Edits to a nanobody directed at an archaeal PqqD family protein

The nanobody covered a largely helical surface, edged by loops, on a PqqD family protein from a Candidatus Aenigmatarchaeota archaeon. This surface mixed hydrophobic side chains with several acidic ones. All structures and binding effects described here were computed, and none was measured.

Target sequence: MNMEIDFEKKPVKSKRLKIISNIGSYFATFDGSRVWEIDPAVNYVLTLCDGNRRIEDIAQEIARVIEANVDDVKATLANMLVELEKNGFIEYSS

Starting nanobody: QVQLVESGGGLVQVGGSLRLSCVVSGSVFALFSVGWYRQAPGKRREMVADINSGGSTKYAGSVKGRFTISRDNAKKTSYLQMNNVKPEDTGVYYCRLFGLSSYWGQGTQVTVSS

Folding the sequences together gives this model.
Amino acid sequence: MNMEIDFEKKPVKSKRLKIISNIGSYFATFDGSRVWEIDPAVNYVLTLCDGNRRIEDIAQEIARVIEANVDDVKATLANMLVELEKNGFIEYSS
Amino acid sequence: QVQLVESGGGLVQVGGSLRLSCVVSGSVFALFSVGWYRQAPGKRREMVADINSGGSTKYAGSVKGRFTISRDNAKKTSYLQMNNVKPEDTGVYYCRLFGLSSYWGQGTQVTVSS
């Protein structure tokens, strides 16, 4: 199966996910038993995953904010979102 | 189409210094952590240092105080400043972009001689 992402889908951060910030670092956990250290850029993407923005909208916002090429942002974002969903950090609303 | 090209490797005397560079193309560099890893012959590839998208750094215990990782997002480049090098620093040094996905360079050889 091709793992290409549908940019019209709307990702939402899991309500079970807890993110703790600590000087220059972010940590994600569901119940404290397992903890992931996540990059500040990944945390930023998660704040945009509100169930109301399409992946396309998220990519355009990031490209505008960091003054980057939107197609490059879309490629990077697609890879991040696949991994975020695999770890249960995001879901997609219909 | 993401490419990472390491440079700056070579021969260096024990106690000397070397600066490695990793130039990245084909990605939004600012959204990634950057890591430097090394592999000596017959050994496993090991983490040396990393720097996240916000600039926070981590070092392997064996290099802390001697090596410094940095990044220049405008140049899409990471640097590894290697000071006071030791024979055990000999190996191929790889740069890695990572976050929830990762990309590797081809490596640059560092050889520490007496």

Residues are numbered sequentially along each chain, without an antibody numbering scheme. Every edit was in one of the nanobody's binding loops, CDR1 to CDR3, and each variant was compared with its parent, the best design up to that point.

Variant 1. The edits were Val28 to Arg in CDR1 and Leu100 to Asn in CDR3. Val28 had rested against target Asp72 and Val73, and Leu100 against target Glu83 and Leu84. After these edits, predicted affinity was lower. No reliable complex emerged, but replacing two hydrophobic side chains with polar ones may have cost more than arginine could gain from the nearby acid.

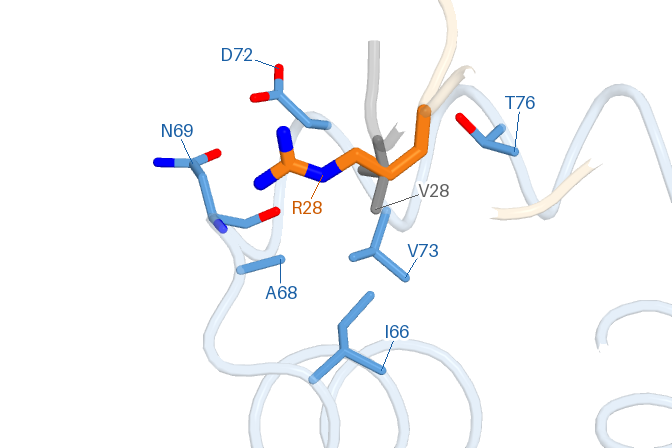
Val28 to Arg near target Asp72, Val73 and Thr76, with the old side chain gray, the new one orange and target residues blue, as in all close-ups. Only one of the repeated predictions is pictured each time, with dashes for its possible hydrogen bonds; the text goes by what most predictions agree on, which may be fewer bonds.

Variant 2. Gly54 in CDR2 was changed to Leu, Leu100 to His, and Ser101 in CDR3 to Tyr. Gly54 had grazed target Pro40, Leu100 had lain on target Glu83 and Leu84, and Ser101 had lacked a stable partner. The result was probably a worse binder, by prediction. Its placement was uncertain; a polar ring at 100 or added bulk at the other sites could have been responsible.

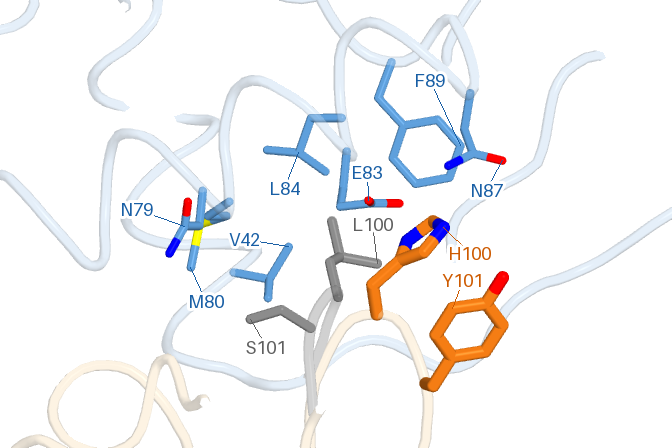
Leu100 to His and Ser101 to Tyr near target Glu83, Leu84 and Asn87.

Variant 3. Leu31 in CDR1 became Asp, and Tyr103 in CDR3 became Ala. Leu31 had sat among target Ala41, Ile66 and Thr76, whereas Tyr103 had only brushed target Asn79. With these edits, predicted binding weakened. No dependable binding mode was found. Burying a carboxylate among largely nonpolar groups is costly, which made Asp31 the likelier cause.

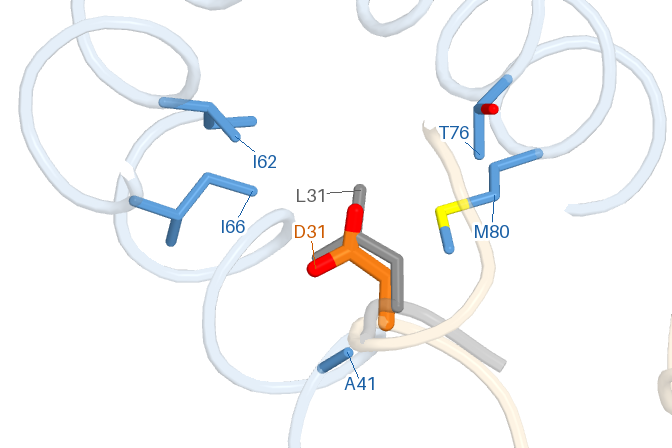
Leu31 to Asp, overlaid on the parent's pose, near target Ala41, Ile66 and Thr76.

Variant 4. The edits were Val28 to Phe, Leu31 to Pro and, in CDR2, Ser53 to Tyr. Val28 had touched target Asp72 and Val73, and Leu31 target Ala41, Ile66 and Thr76. Ser53 had hydrogen-bonded to target Asp39 and the backbone of Ala41. The nanobody was now expected to bind less readily. It could not be positioned with confidence; proline may have distorted CDR1, and either ring may have crowded its site.

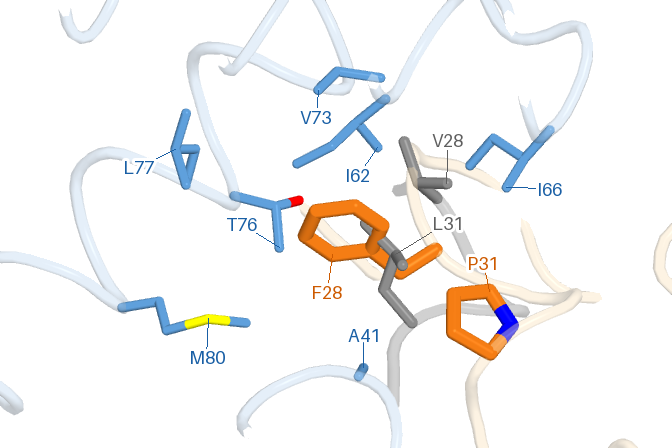
Val28 to Phe and Leu31 to Pro near target Ala41, Ile66, Val73 and Thr76.

Variant 5. Ser33 in CDR1 was changed to Phe, Asn52 in CDR2 to Tyr, and Leu100 to Ile. Ser33 had hydrogen-bonded to target Asp39, and Asn52 to the backbone of target Gly24 while resting on Pro40. Leu100 had contacted target Glu83 and Leu84. Computed affinity decreased relative to the parent. The complex was poorly defined, perhaps because aromatic rings could not reproduce the short polar links.

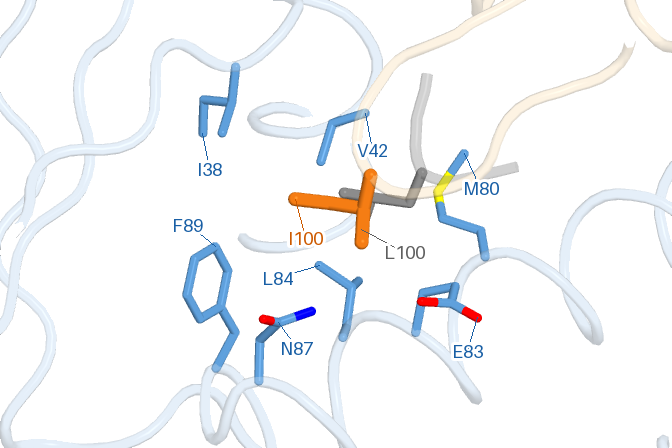
Leu100 to Ile near target Glu83, Leu84 and Phe89.

Variant 6. Gly54 became Ser and Ser101 became Thr. The glycine had only skimmed target Pro40, and the serine had made no persistent contact. After these edits, predicted affinity was much higher, and this variant became the parent. Ser54 still only skimmed Pro40, but Thr101 settled against target Glu83, and nanobody Leu100 also reached target Trp36. Threonine's extra methyl group may have helped seat CDR3, although the two edits were not tested separately.

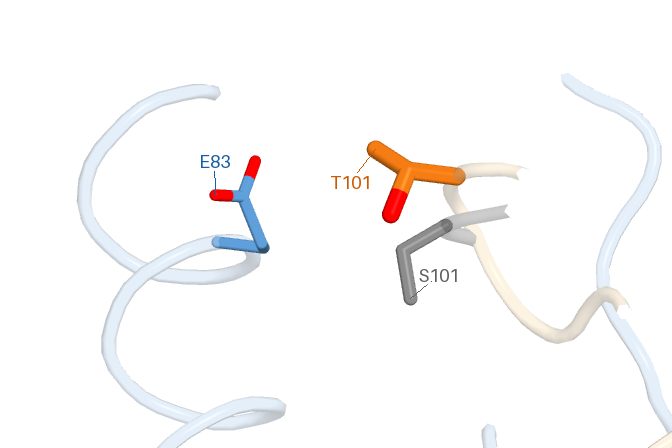
Ser101 to Thr beside target Glu83, with the earlier nanobody overlaid on the new pose.

Variant 7. The edits were Val28 to Leu, Leu31 to Phe and Asn52 to Ser. In the new parent, Val28 had contacted target Asp72, Val73 and Thr76, and Leu31 target Ala41, Ile62, Ile66 and Met80. Asn52 had bonded to the backbone of target Gly24 and touched Pro40. The prediction indicated a much worse binder. No trustworthy pose was obtained; phenylalanine may have overfilled the leucine's site, or serine may have fallen short of Gly24.

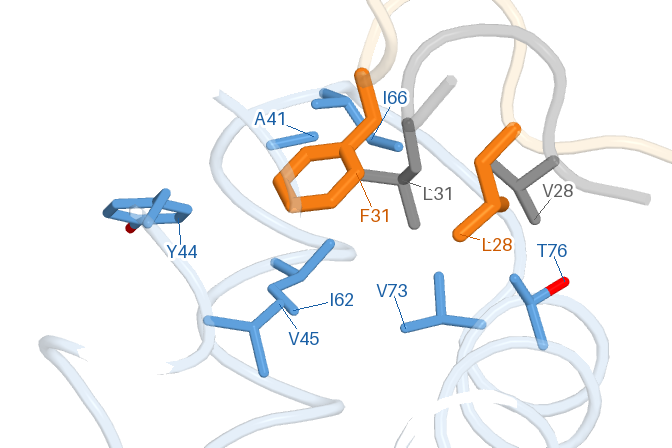
Leu31 to Phe and Val28 to Leu near target Ile62, Ile66, Val73 and Thr76.

Variant 8. Val28 became Leu and, also in CDR1, Phe32 became Asn. Val28 had lain against target Asp72, Val73 and Thr76, and Phe32 against target Thr76 and Met80. With these edits, predicted binding weakened sharply. Leu28 kept the Val73 and Thr76 contacts, including a backbone hydrogen bond to Thr76, but Asn32 only grazed target Asp39, and nanobody Leu31 lost target Ile62. In this version of the loop, the lost packing apparently went uncompensated.

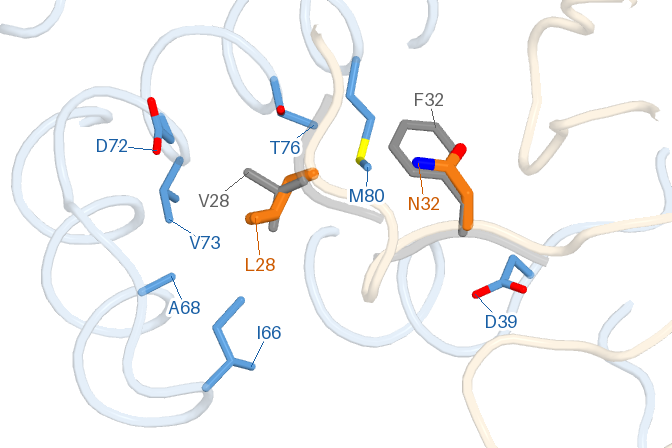
Val28 to Leu and Phe32 to Asn near target Asp39, Val73, Thr76 and Met80.

Variant 9. Val28 and Phe32 were both changed to Leu, and Ser54 was returned to Gly. Val28 had touched target Asp72, Val73 and Thr76, Phe32 target Thr76 and Met80, and Ser54 only the edge of target Pro40. The nanobody was expected to bind far less readily. Its position was unresolved, so contacts offered no explanation, but keeping residue 32 hydrophobic had not sufficed in this combination.

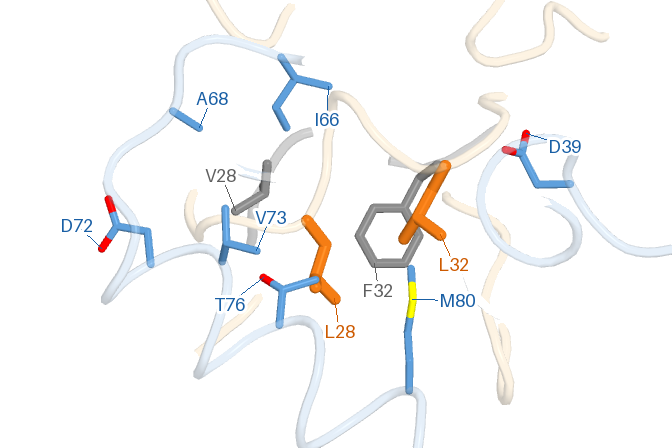
Val28 to Leu and Phe32 to Leu, overlaid on the parent's pose, near target Val73, Thr76 and Met80.

Variant 10. The edits were Val28 to His, Ser33 to Asn and Leu100 to Val. Val28 had contacted target Asp72, Val73 and Thr76, and Ser33 had bonded to target Asp39 through both backbone and side chain. Leu100 had nestled among target Trp36, Glu83, Leu84, Asn87 and Phe89. Computed affinity fell far below the parent's. No convincing complex formed; valine may have been too short for its site, and asparagine too long for the serine's bonding geometry.

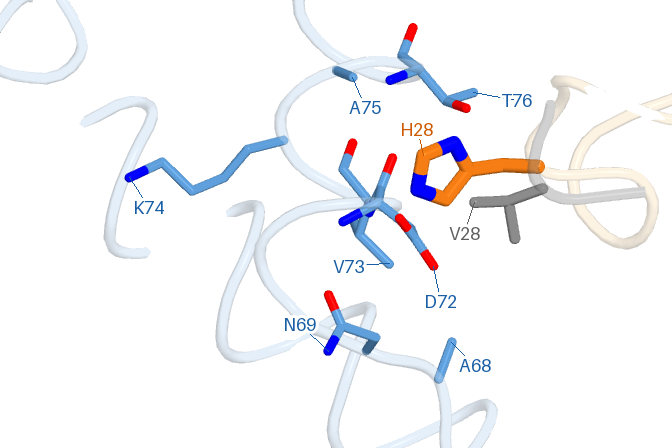
Val28 to His, overlaid on the parent's pose, near target Asp72, Val73 and Thr76.

Variant 11. Ser54 reverted to Gly, and Thr101 became Asn. Ser54 had brushed target Pro40, and Thr101 had rested on target Glu83. After these edits, predicted affinity was much lower. Gly54 had no lasting contact, and Asn101 hardly reached Glu83. Nanobody Phe32 and Phe98 gained contacts with target Ala41 and Asp39, respectively, but Leu31 lost target Ile62 and Ile66, and Asn52 its bond to target Gly24. These distant changes suggested that the whole interface had shifted.

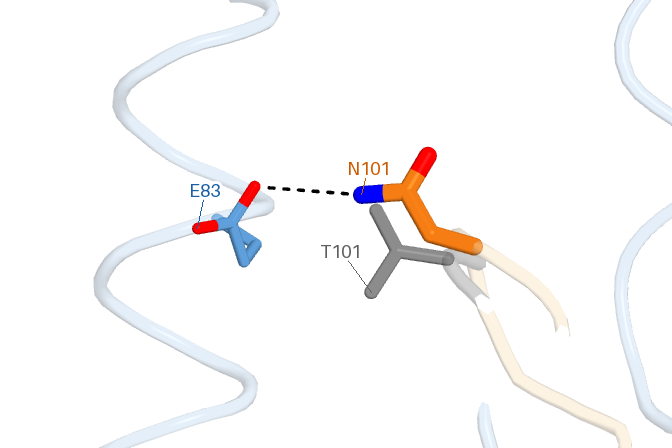
Thr101 to Asn beside target Glu83.

Variant 12. Three CDR1 edits were combined: Val28 to Leu, Phe29 to Ile and Phe32 to Asn. Val28 had contacted target Asp72, Val73 and Thr76, and Phe32 target Thr76 and Met80, while Phe29 had no steady partner on the target. The prediction indicated a better binder, which became the parent. Leu28 lay on Asp72 and Val73 and kept the backbone bond to Thr76, while Asn32 lightly touched target Asp39 and Thr76. Nanobody Gly26 gained a backbone hydrogen bond to target Asn79, Leu31 gained contact with Thr76, and framework Lys76 formed a salt bridge with Asp72. Only Ile29 distinguished this design from variant 8, so it accounted for their difference. Since it made no stable target contact itself, it probably acted by reshaping CDR1.

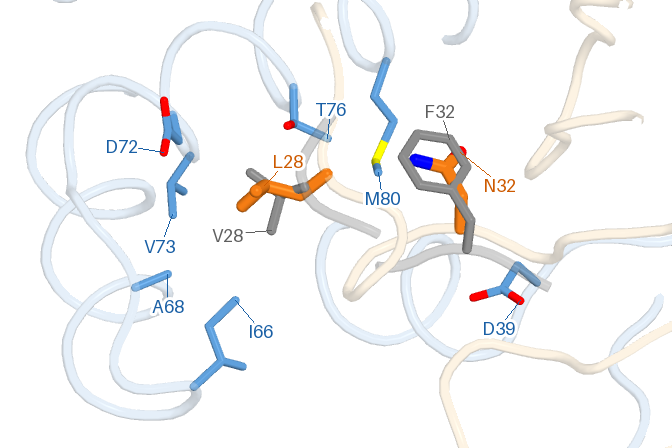
Val28 to Leu and Phe32 to Asn near target Asp39, Asp72, Val73 and Thr76.

Variant 13. Ser27 in CDR1 became Pro, and Thr101 became Asn. Ser27 had grazed target Thr76 and Asn79, and Thr101 had lain against target Glu83. With these edits, predicted binding weakened greatly. Pro27 rested on Thr76, and Asn101 both touched and hydrogen-bonded to Glu83. However, nanobody Gly26, Asn52 and Lys76 lost their links to target Asn79, Gly24 and Asp72, respectively. The local gains seemingly did not offset these losses.

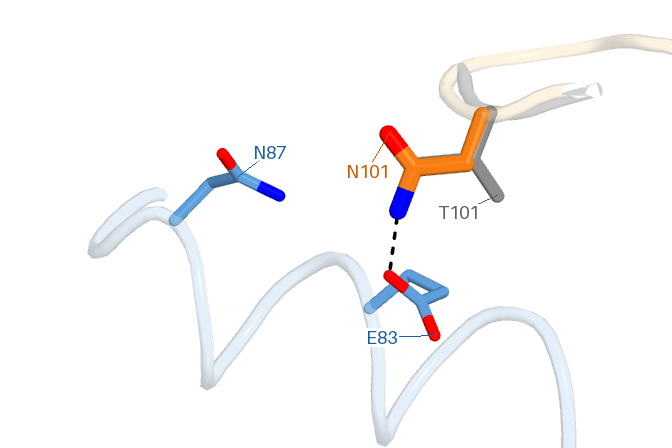
Thr101 to Asn near target Glu83 and Asn87.

Variant 14. Ser27 and Leu28 were both changed to Tyr. Ser27 had skimmed target Thr76 and Asn79, while Leu28 had contacted target Asp72 and Val73. The nanobody was expected to bind much less readily. Tyr27 lay across Thr76 and Asn79, Tyr28 traded Val73 for target Ile66 and Ala68, and nanobody Phe98 met target Glu37. The Gly26 bond to Asn79 and the salt bridge from nanobody Lys58 to Glu37 disappeared, suggesting that the rings had displaced the binder.

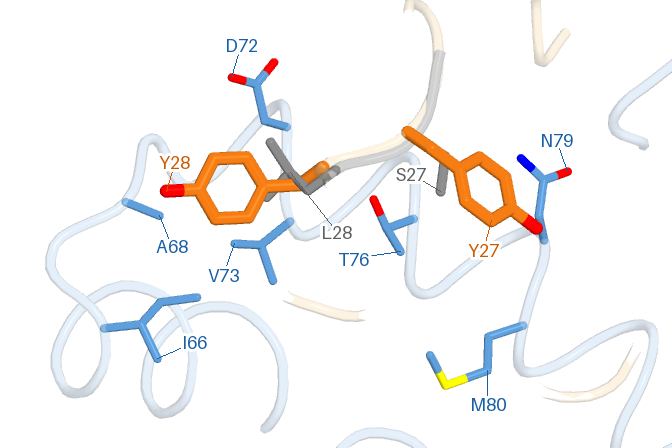
Leu28 to Tyr and Ser27 to Tyr near target Ile66, Asp72, Thr76 and Asn79.

Variant 15. Leu28 became Asp and Leu100 became Pro. Leu28 had rested on target Asp72 and Val73, and Leu100 on target Trp36, Glu83, Leu84 and Phe89. Computed affinity decreased steeply relative to the parent. The model gave no secure placement. Asp28 would probably have been repelled by Asp72, and proline could have both bent CDR3 and left the hydrophobic site underfilled.

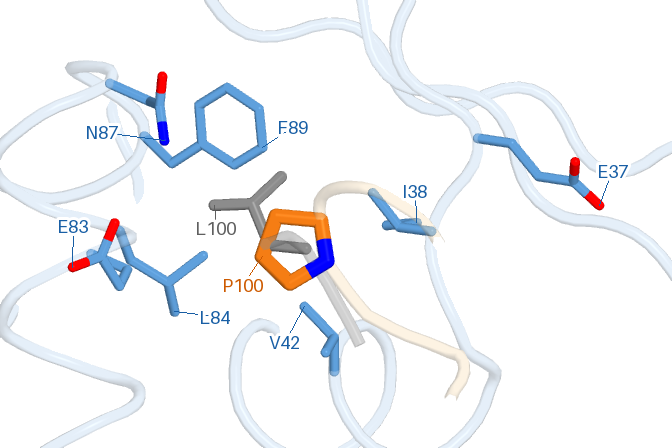
Leu100 to Pro near target Glu83, Leu84 and Phe89.

Variant 16. Ser53 became His and Ser54 became Gln. Ser53 had hydrogen-bonded to target Asp39 and the backbone of Ala41, whereas Ser54 had only brushed target Pro40. After these edits, predicted affinity was much lower. The binding mode was indeterminate. As with tyrosine in variant 4, a ring at 53 probably could not fit where the small hydroxyl had bonded.

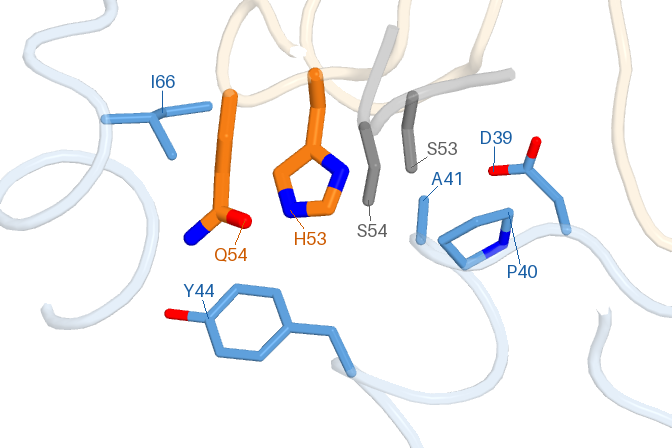
Ser53 to His and Ser54 to Gln near target Asp39, Pro40 and Ala41.

The best design overall was variant 12, which carried Leu28, Ile29, Asn32, Ser54 and Thr101. It had a confidently modelled interface and was predicted to bind far better than the starting nanobody.

Final nanobody: QVQLVESGGGLVQVGGSLRLSCVVSGSLIALNSVGWYRQAPGKRREMVADINSSGSTKYAGSVKGRFTISRDNAKKTSYLQMNNVKPEDTGVYYCRLFGLTSYWGQGTQVTVSS

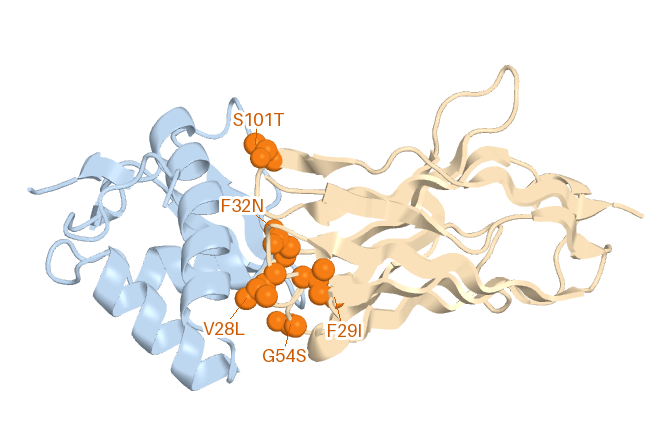
The final complex, with the target pale blue, the nanobody pale orange and side chains differing from the start shown as orange spheres.

Because edits came in groups, most preferences for this target remain inferences. The predictions favored two leucine anchors on the nanobody: Leu31 against target Ala41, Ile62, Ile66 and Thr76, and Leu100 against target Trp36, Glu83, Leu84 and Phe89. Between them, they favored compact hydrogen-bonding residues, with Ser33, Ser53 and the Gly99 backbone engaging target Asp39, and Asn52 reaching target Gly24. Nanobody Lys58 and Lys76 supplied positive charges for target Glu37 and Asp72, and the Gly26 backbone bonded to target Asn79.

The predictions also favored Thr101 beside target Glu83, together with Ser54, and an aliphatic residue at 28 beside target Val73. The pairing of Leu28 and Asn32 was favorable only with Ile29, so CDR1 was best judged as a unit. They disfavored variants that replaced either leucine anchor, enlarged Ser33 or Ser53, put a charge or ring at 28, or gained local contacts at the expense of established polar links.